# Editing a minibinder against a DUF4387 protein

The target was a DUF4387 domain-containing protein from Bacillota.

Target sequence: MVKLVEVAKILRSKNAGPFEITLDVLFDDKEIYDQIKNGGVITKEKVAKIYHLSIEDIHHLVYFDQALGIKITMARKISSGSPGDRDVYGAQQHVPLMNLEL

Starting binder sequence: MEELAEKELHRVFQEYWLEAHDQYPNKSDEEIQEITKDMVTDFLIEQLRKYGALKMAEKVKRKRGKVTIKEFFEAMLAIVKLAN

Modelled complex:
């Protein structure tokens, strides 16, 4: 089984405000990108399950073909900078996605 | 040369897409993609001018906001050929 982290060029996260996180997934290989996009490998349903969120909490999942990239915007369970927040900048929120099997 | 140009164009789009997202984190996905295209347009104009392809640089400049995927590729291909 091939994991997302093994084929992604860049897999990062960033806060999109106090209540949202964005995930960026970029690929080197156009064929892999096309297979993932056309095969429905990364879906709101799968991302929601990985992050223990509802599908509605996956606000956007978009492809940018010119960049061979996927952007996922989702609800942050603990708002940025609140007392329970262990990742104020949202830079470590991509870790659960790393092990998604392709 | 065509494969190199395609790969370089994807790399340039990736760099500017990440930069646009960093600079404008609150803009919509559609707005960020358009900003990215505009940044790539500026990059291509600058590179075409640097390598002396002045007529092509002007064509790309005139088509700002309307540059097609094929035209982005053709500009990058010219740059790759001139740089080698």
């Amino acid at each position: 089984m091939v994991k997302l982290v093994e084929v992604a060029k860049i897999l990062r996260s960033k806060n999109a405000g106090p209540f949202e996180i964005t995930l960026d997934v970029l690929f080197d290989d156009k064929e892999i990108y096309d297979q993932i996009k056309n095969g429905g490998v990364i879906t709101k349903e799968k991302v929601a399950k990985i992050y223990h969120l509802s599908i509605e909490d996956i606000h956007h999942l978009v492809y940018f073909d010119q960049a061979l990239g996927i952007k996922i915007t989702m609800a942050r369970k603990i708002s940025s900078g609140s007392p329970g927040d262990r990742d104020v900048y949202g830079a470590q929120q991509h870790v659960p996605l790393m092990n998604l099997e392709l | 040369m065509e494969e190199l140009a395609e790969k370089e164009l994807h790399r340039v789009f990736q760099e500017y897409w990440l930069e646009a997202h960093d600079q404008y984190p609150n803009k919509s996905d559609e707005e960020i993609q358009e900003i990215t295209k505009d940044m790539v347009t500026d990059f291509l104009i600058e590179q075409l001018r640097k390598y002396g392809a002045l007529k092509m640089a002007e064509k790309v400049k005139r088509k700002r906001g309307k540059v097609t995927i094929k035209e982005f590729f053709e500009a990058m291909l010219a740059i790759v050929k001139l740089a080698n």

Every structure and every effect on binding described here was computed rather than measured.

## Helices 1 and 2 against the target

The starting design served as the first reference, the design a variant had to beat. When it came to the binder edits Gln14Ile/Asp29Trp, predicted binding got far worse. Gln14, on helix 1, had hydrogen-bonded to target Lys9 and the backbone of target Phe27 and Ala67, while Asp29, on helix 2, had formed a salt bridge with target Lys71. The variant could not be placed reliably on the target, perhaps because neither hydrophobic replacement could supply those polar bonds.

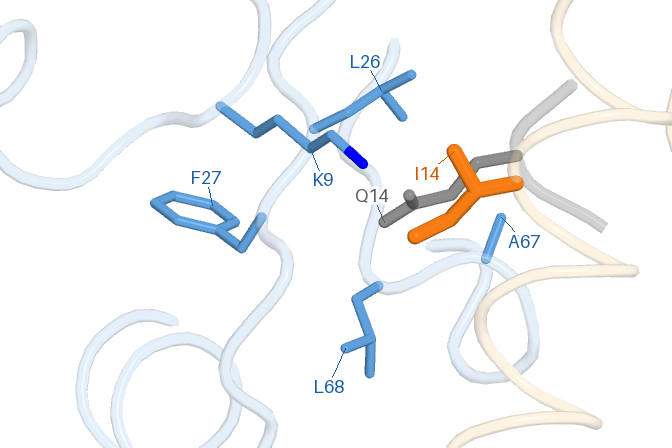
Gln14Ile is shown with the old side chain in gray, the new one in orange, and target Lys9, Leu26, Phe27, Ala67 and Leu68 in blue. Dashes in these pictures mark polar contacts in a single prediction; the text counts only contacts that most of the models share.

Benchmarked against the reference, the Leu18Phe/Asp29Gln variant ranked far lower for predicted binding. Phe18 lay against target Arg12, Asp24 and Leu26, as leucine had, but neutral Gln29 lost the salt bridge and touched only target Val62. Other contacts also disappeared, including the salt bridge from binder Asp22 to target Arg12, so the bulkier ring may have displaced helix 1.

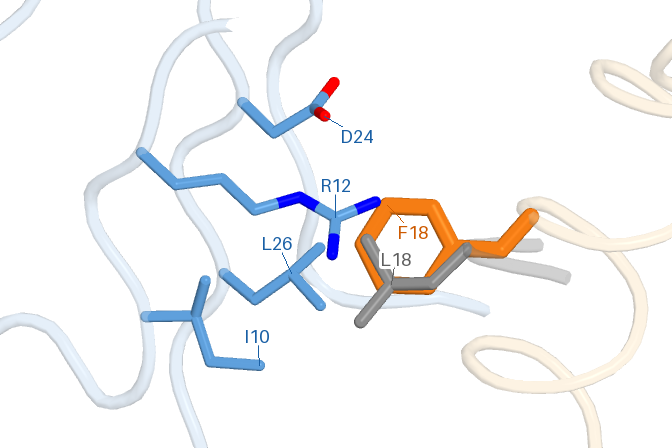
Leu18Phe is shown beside target Ile10, Arg12, Asp24 and Leu26.

Glu6Tyr/Phe13Tyr was predicted to render the binder far less potent than the reference. Glu6 had only grazed target Lys30, whereas Phe13 had nestled against target Phe64, Gln66 and Ala67. An added hydroxyl could be costly to bury there, but no dependable model of the complex emerged to test that idea.

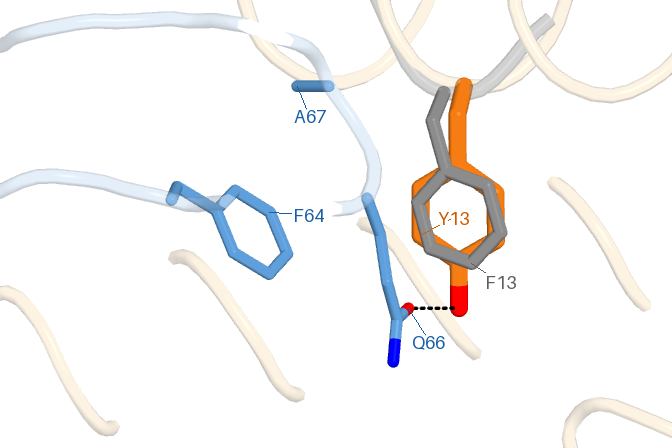
Phe13Tyr is shown with target Phe64, Gln66 and Ala67.

## Helix 3 and the target's strands

With Met56Lys/Glu58Asp, predicted binding got better, and this variant became the reference. Both positions lay on helix 3 and made no lasting contact with the target before or after editing. The contacts therefore did not explain the gain, and neither edit could be credited alone.

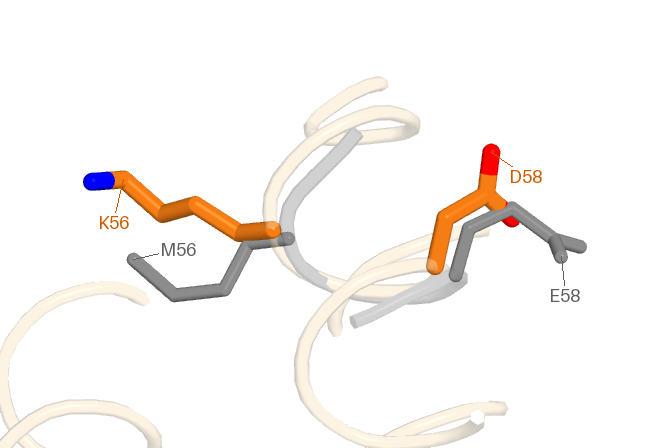
Met56Lys/Glu58Asp is shown with no target residue near enough to draw.

Against this new reference, the Glu8Leu/Asp29Asn variant ranked lower for predicted binding. Position 8 stayed out of the interface. Asn29 rested against target Val62 and Lys71, replacing the salt bridge to that lysine with a hydrogen bond. Either the lost charge or a leucine in place of a polar residue outside the interface could have been responsible.

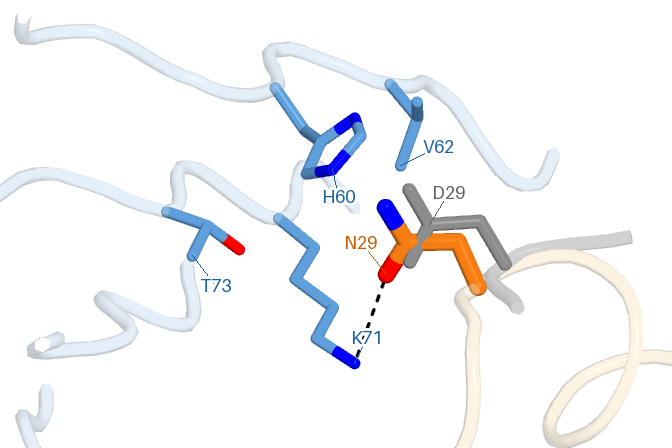
Asp29Asn is shown near target His60, Val62, Lys71 and Thr73.

Gln14Glu/Lys37Arg was expected to make the binder far less potent, and its position on the target became uncertain. Lys37, on helix 2, had only brushed target Phe64 and Gln66. Glutamate resembles glutamine in shape but lacks the amide group that donates hydrogen bonds to backbone carbonyls, a plausible liability at position 14 even with target Lys9 nearby.

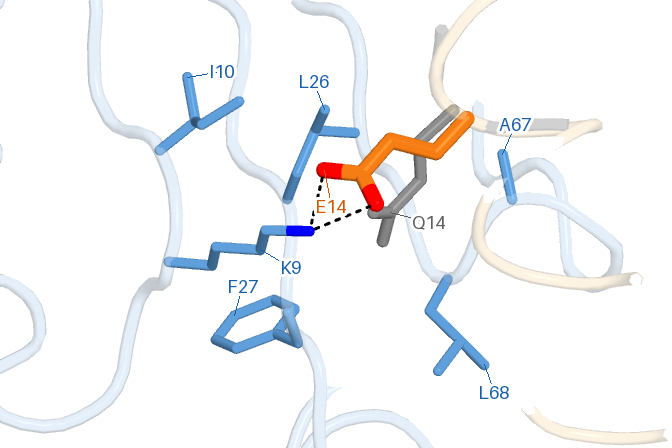
Gln14Glu is shown among target residues including Lys9, Leu26, Phe27 and Ala67.

For Asp22Glu/Gln33Val, modelled binding got worse. Asp22, on helix 1, had formed salt bridges with target Arg12 and Lys14, but Glu22 kept only the link to Lys14. Val33, on helix 2, still touched target Phe64. Binder Gln14 also lost contact with target Leu26, and binder Leu18 with target Asp24. The longer acid may have fitted less well despite its unchanged charge, although the valine could have contributed.

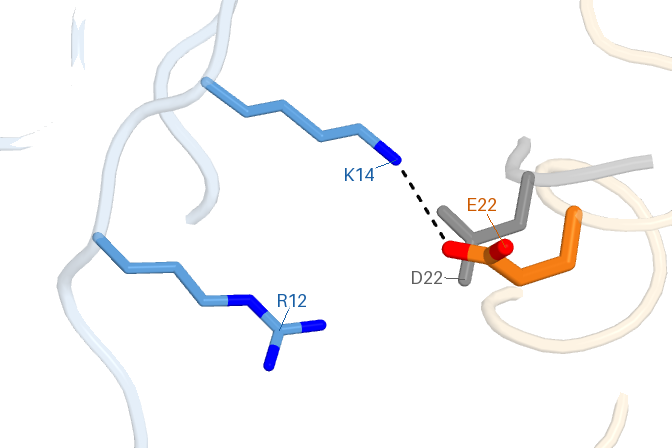
Asp22Glu is shown with target Arg12 and Lys14.

Compared with the reference, the Glu6Met/Gln14Asn variant ranked far lower for computed binding. Met6 made no persistent target contact. Asn14 still touched target Leu26 and bonded to the backbone of Ala67, but lost the hydrogen bonds to target Lys9 and Phe27. An amide one methylene shorter apparently could not span these partners.

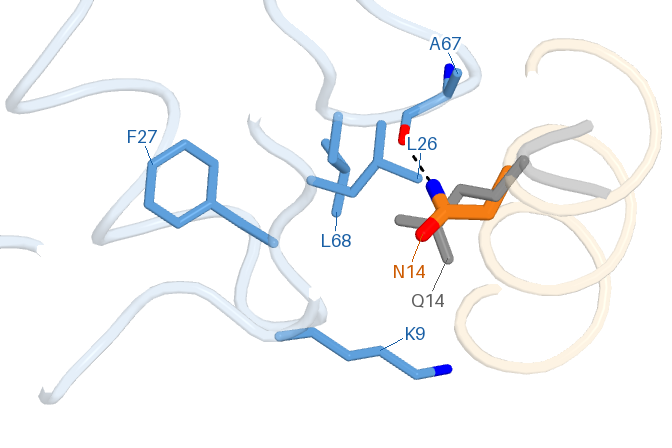
Gln14Asn is shown with target Lys9, Leu26, Phe27, Ala67 and Leu68.

Glu6Asn/Leu18Met was predicted to leave the binder less potent. Asn6 gave up the marginal contact with target Lys30. Met18 kept target Leu26 and reached Ile10 and Arg12, but no longer touched Asp24. A flexible chain may have filled this site less snugly than branched leucine, despite its longer reach.

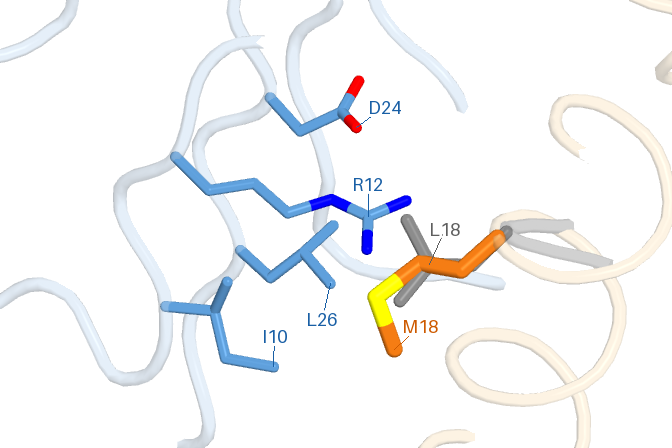
Leu18Met is shown against target Ile10, Arg12, Asp24 and Leu26.

## Around target Lys71

When it came to His21Gln/Asp29Asn, predicted binding got far better. In the reference, His21 on helix 1 had leaned on target Lys71 and hydrogen-bonded to it. Gln21 still touched that lysine but bonded to target Asp24, while Asn29 bonded to Lys71 and lay against both it and target Val62. The amides may have shared out these polar partners more favorably.

Asp29Asn had fared worse alongside Glu8Leu, which suggested a role for Gln21 or for the pairing, but neither edit was tested alone. Both were carried into the new reference, joining Lys56 and Asp58.

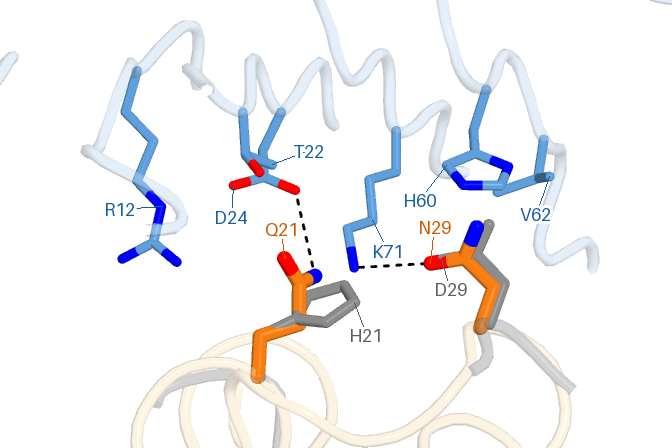
His21Gln/Asp29Asn is shown with target residues including Arg12, Asp24, Val62 and Lys71.

Benchmarked against that reference, the Asn29Pro/Ile32Thr variant ranked lower for predicted binding. Pro29 touched target His60, Val62 and Lys71, but its side chain could offer no hydrogen bond. Position 32 only skimmed Lys71 in either form. Binder Gln21 switched its hydrogen bond from target Asp24 to Lys71, consistent with the idea that positions 21 and 29 worked together.

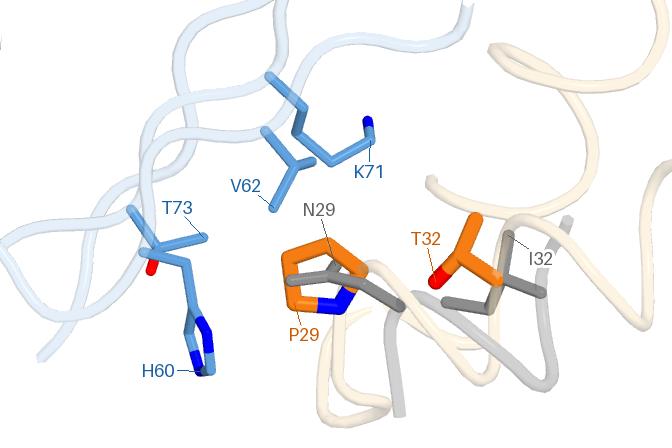
Asn29Pro/Ile32Thr is shown beside target His60, Val62, Lys71 and Thr73.

## The Phe64 and Leu26 patches and their edges

Asp38Asn/Ile69Pro was predicted to leave the binder about equally potent, and the reference was retained. Position 38 had no stable target contact either way. On helix 4, Ile69 had rested on target Gln66, which Pro69 scarcely reached, suggesting that this contact contributed little.

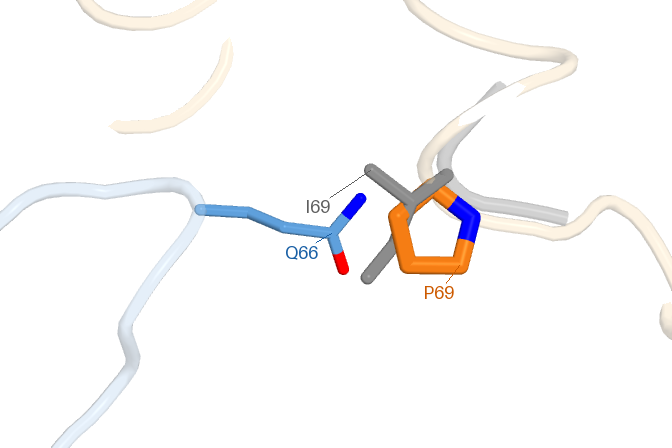
Ile69Pro is shown near target Gln66.

With Phe13Val/Asn29Phe, computed binding got far worse, and no trustworthy arrangement of the complex was found. Valine was probably too small to replace the ring lying against target Phe64, Gln66 and Ala67, while phenylalanine at position 29 could not reproduce the hydrogen bond to target Lys71. Either loss might have sufficed.

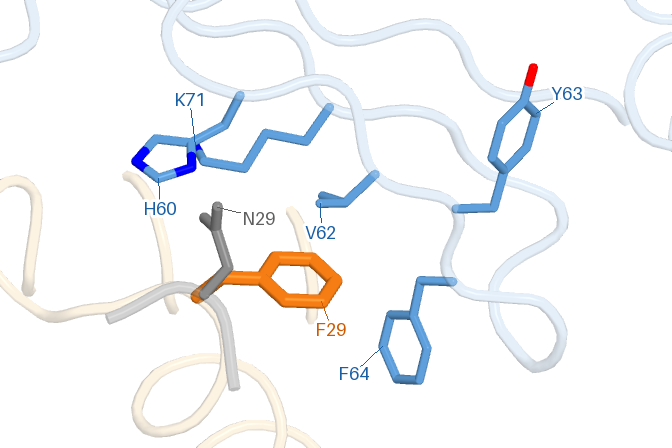
Asn29Phe is shown with target His60, Val62, Tyr63, Phe64 and Lys71.

Set against the reference, the Leu18Gln/Gln33Val variant ranked far lower for predicted binding and gave no reliable contacts. Leu18 had covered target Arg12, Asp24 and Leu26, and Gln33 in this reference had touched target Phe64 and hydrogen-bonded to the backbone of Tyr63. The edits put a polar group at a packing site and a nonpolar one at a hydrogen-bonding site, both plausible mismatches.

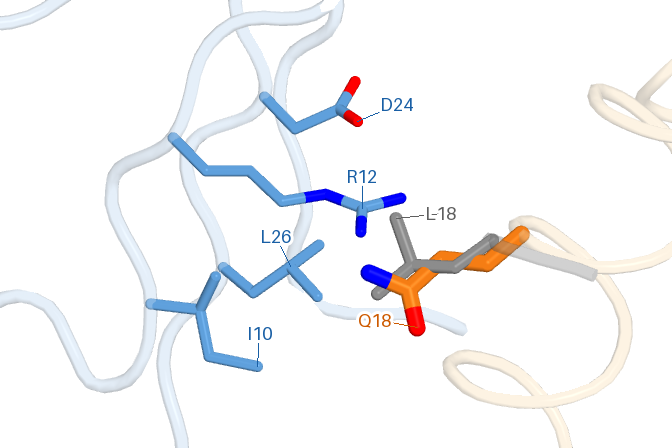
Leu18Gln is shown among target Ile10, Arg12, Asp24 and Leu26.

Arg11Lys/Phe72Met left the binder's expected potency about the same and was not adopted. Lys11, like the arginine, only grazed target Lys9, and Met72 lost a faint contact with target Gln66. Binder Asn29 also ceased packing against target Lys71, though it kept the hydrogen bond. These peripheral positions seemed to tolerate conservative edits.

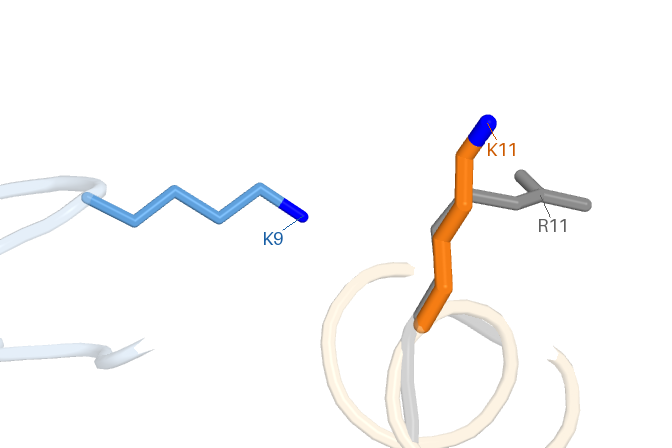
Arg11Lys is shown next to target Lys9.

For Gln14Trp/Asn29Met, predicted binding got far worse, and the binder's placement was unresolved. A large indole was unlikely to fit where Gln14 had linked target Lys9, Phe27 and Ala67, and methionine lacked the amide oxygen that Asn29 had offered target Lys71.

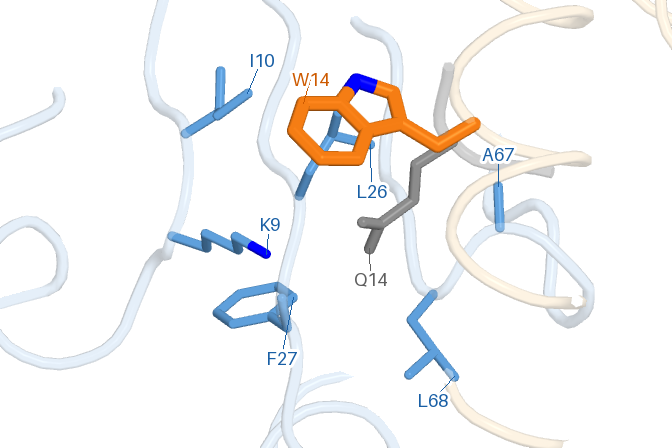
Gln14Trp is shown among target residues including Lys9, Leu26, Phe27 and Ala67.

Relative to the reference, the Glu6Asp/Phe13Leu variant ranked far lower for modelled binding. Leu13 kept target Gln66 and Ala67 but lost Phe64. Binder His10 also lost its hydrogen bond to the backbone of target Gln66, and binder Asn29 its packing against target Lys71. Since Asp6 gave up only a glancing contact with target Lys30, the missing aromatic contact was the likelier cause.

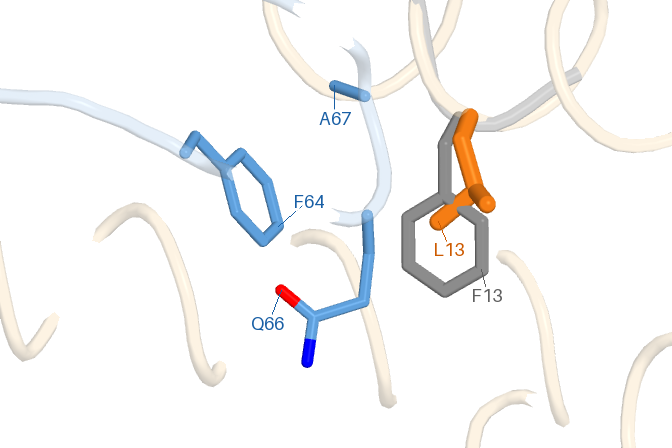
Phe13Leu is shown against target Phe64, Gln66 and Ala67.

Leu18Met/Thr36Ser was predicted to render the binder less potent. Met18 again lost target Asp24 and gained Ile10, this time adding a backbone hydrogen bond with target Arg12. On helix 2, Ser36 lacked threonine's methyl group and hardly reached target Phe64, on which Thr36 had rested. The added bond apparently did not offset the altered packing.

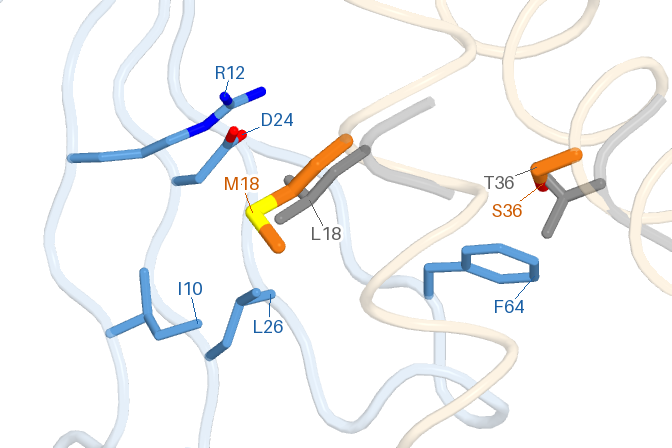
Leu18Met/Thr36Ser is shown with target Ile10, Arg12, Asp24, Leu26 and Phe64.

When it came to Asn29Arg/Gln33Glu, predicted binding got far worse. Arg29 kept target Val62 but lost Lys71, possibly through repulsion between like charges. Glu33 still touched target Phe64 but, lacking an amide donor, no longer bonded to the backbone of Tyr63. As in the Pro29 variant, binder Gln21 turned its hydrogen bond from target Asp24 to Lys71.

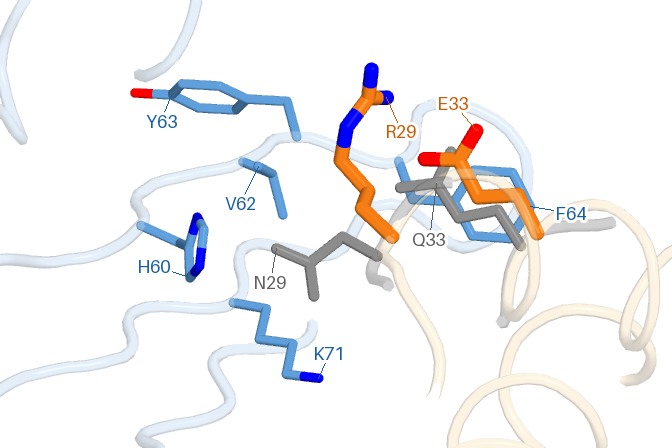
Asn29Arg/Gln33Glu is shown beside target His60, Val62, Tyr63, Phe64 and Lys71.

## The interface as a whole

The best design carried His21Gln/Asp29Asn/Met56Lys/Glu58Asp. It ranked far above the starting design for predicted binding, and its interface was modelled with confidence.

Final binder sequence: MEELAEKELHRVFQEYWLEAQDQYPNKSNEEIQEITKDMVTDFLIEQLRKYGALKKADKVKRKRGKVTIKEFFEAMLAIVKLAN

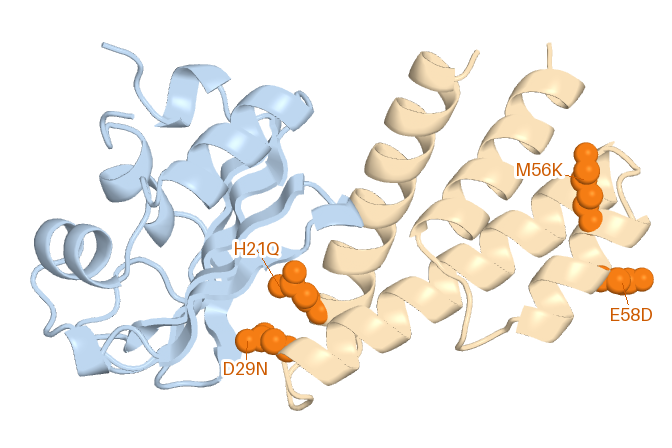
The final complex is shown with the target in pale blue, the binder in pale orange, and the side chains that differ from the start as orange spheres.

The predictions favored an interface carried mainly by binder helix 1. They preferred phenylalanine at position 13 against target Phe64, leucine at 18 over target Leu26, and glutamine at 14, with the length and amide needed to reach target Lys9 and the nearby backbone. A short acid at 22 paired with target Arg12 and Lys14. Binder His10 met target Gln66 and Leu68, and binder Trp17 lay across a broad surface including target Leu26, Phe64 and Lys71, although neither was edited.

Around target Asp24 and Lys71, the predictions favored neutral amides together, Gln21 on helix 1 and Asn29 on helix 2. Further along helix 2, Gln33 and Thr36 covered target Phe64, with Gln33 also bonding to the target backbone.

Because all edits came in pairs, these preferences remained inferences. On that evidence, the changes to avoid were replacing binder Phe13, Gln14 or Leu18, even with close relatives, lengthening Asp22, removing the amide at 33, and placing proline or a bulky or positive side chain at 29. The edits tried at binder positions 11, 38, 69 and 72 made little difference to predicted binding.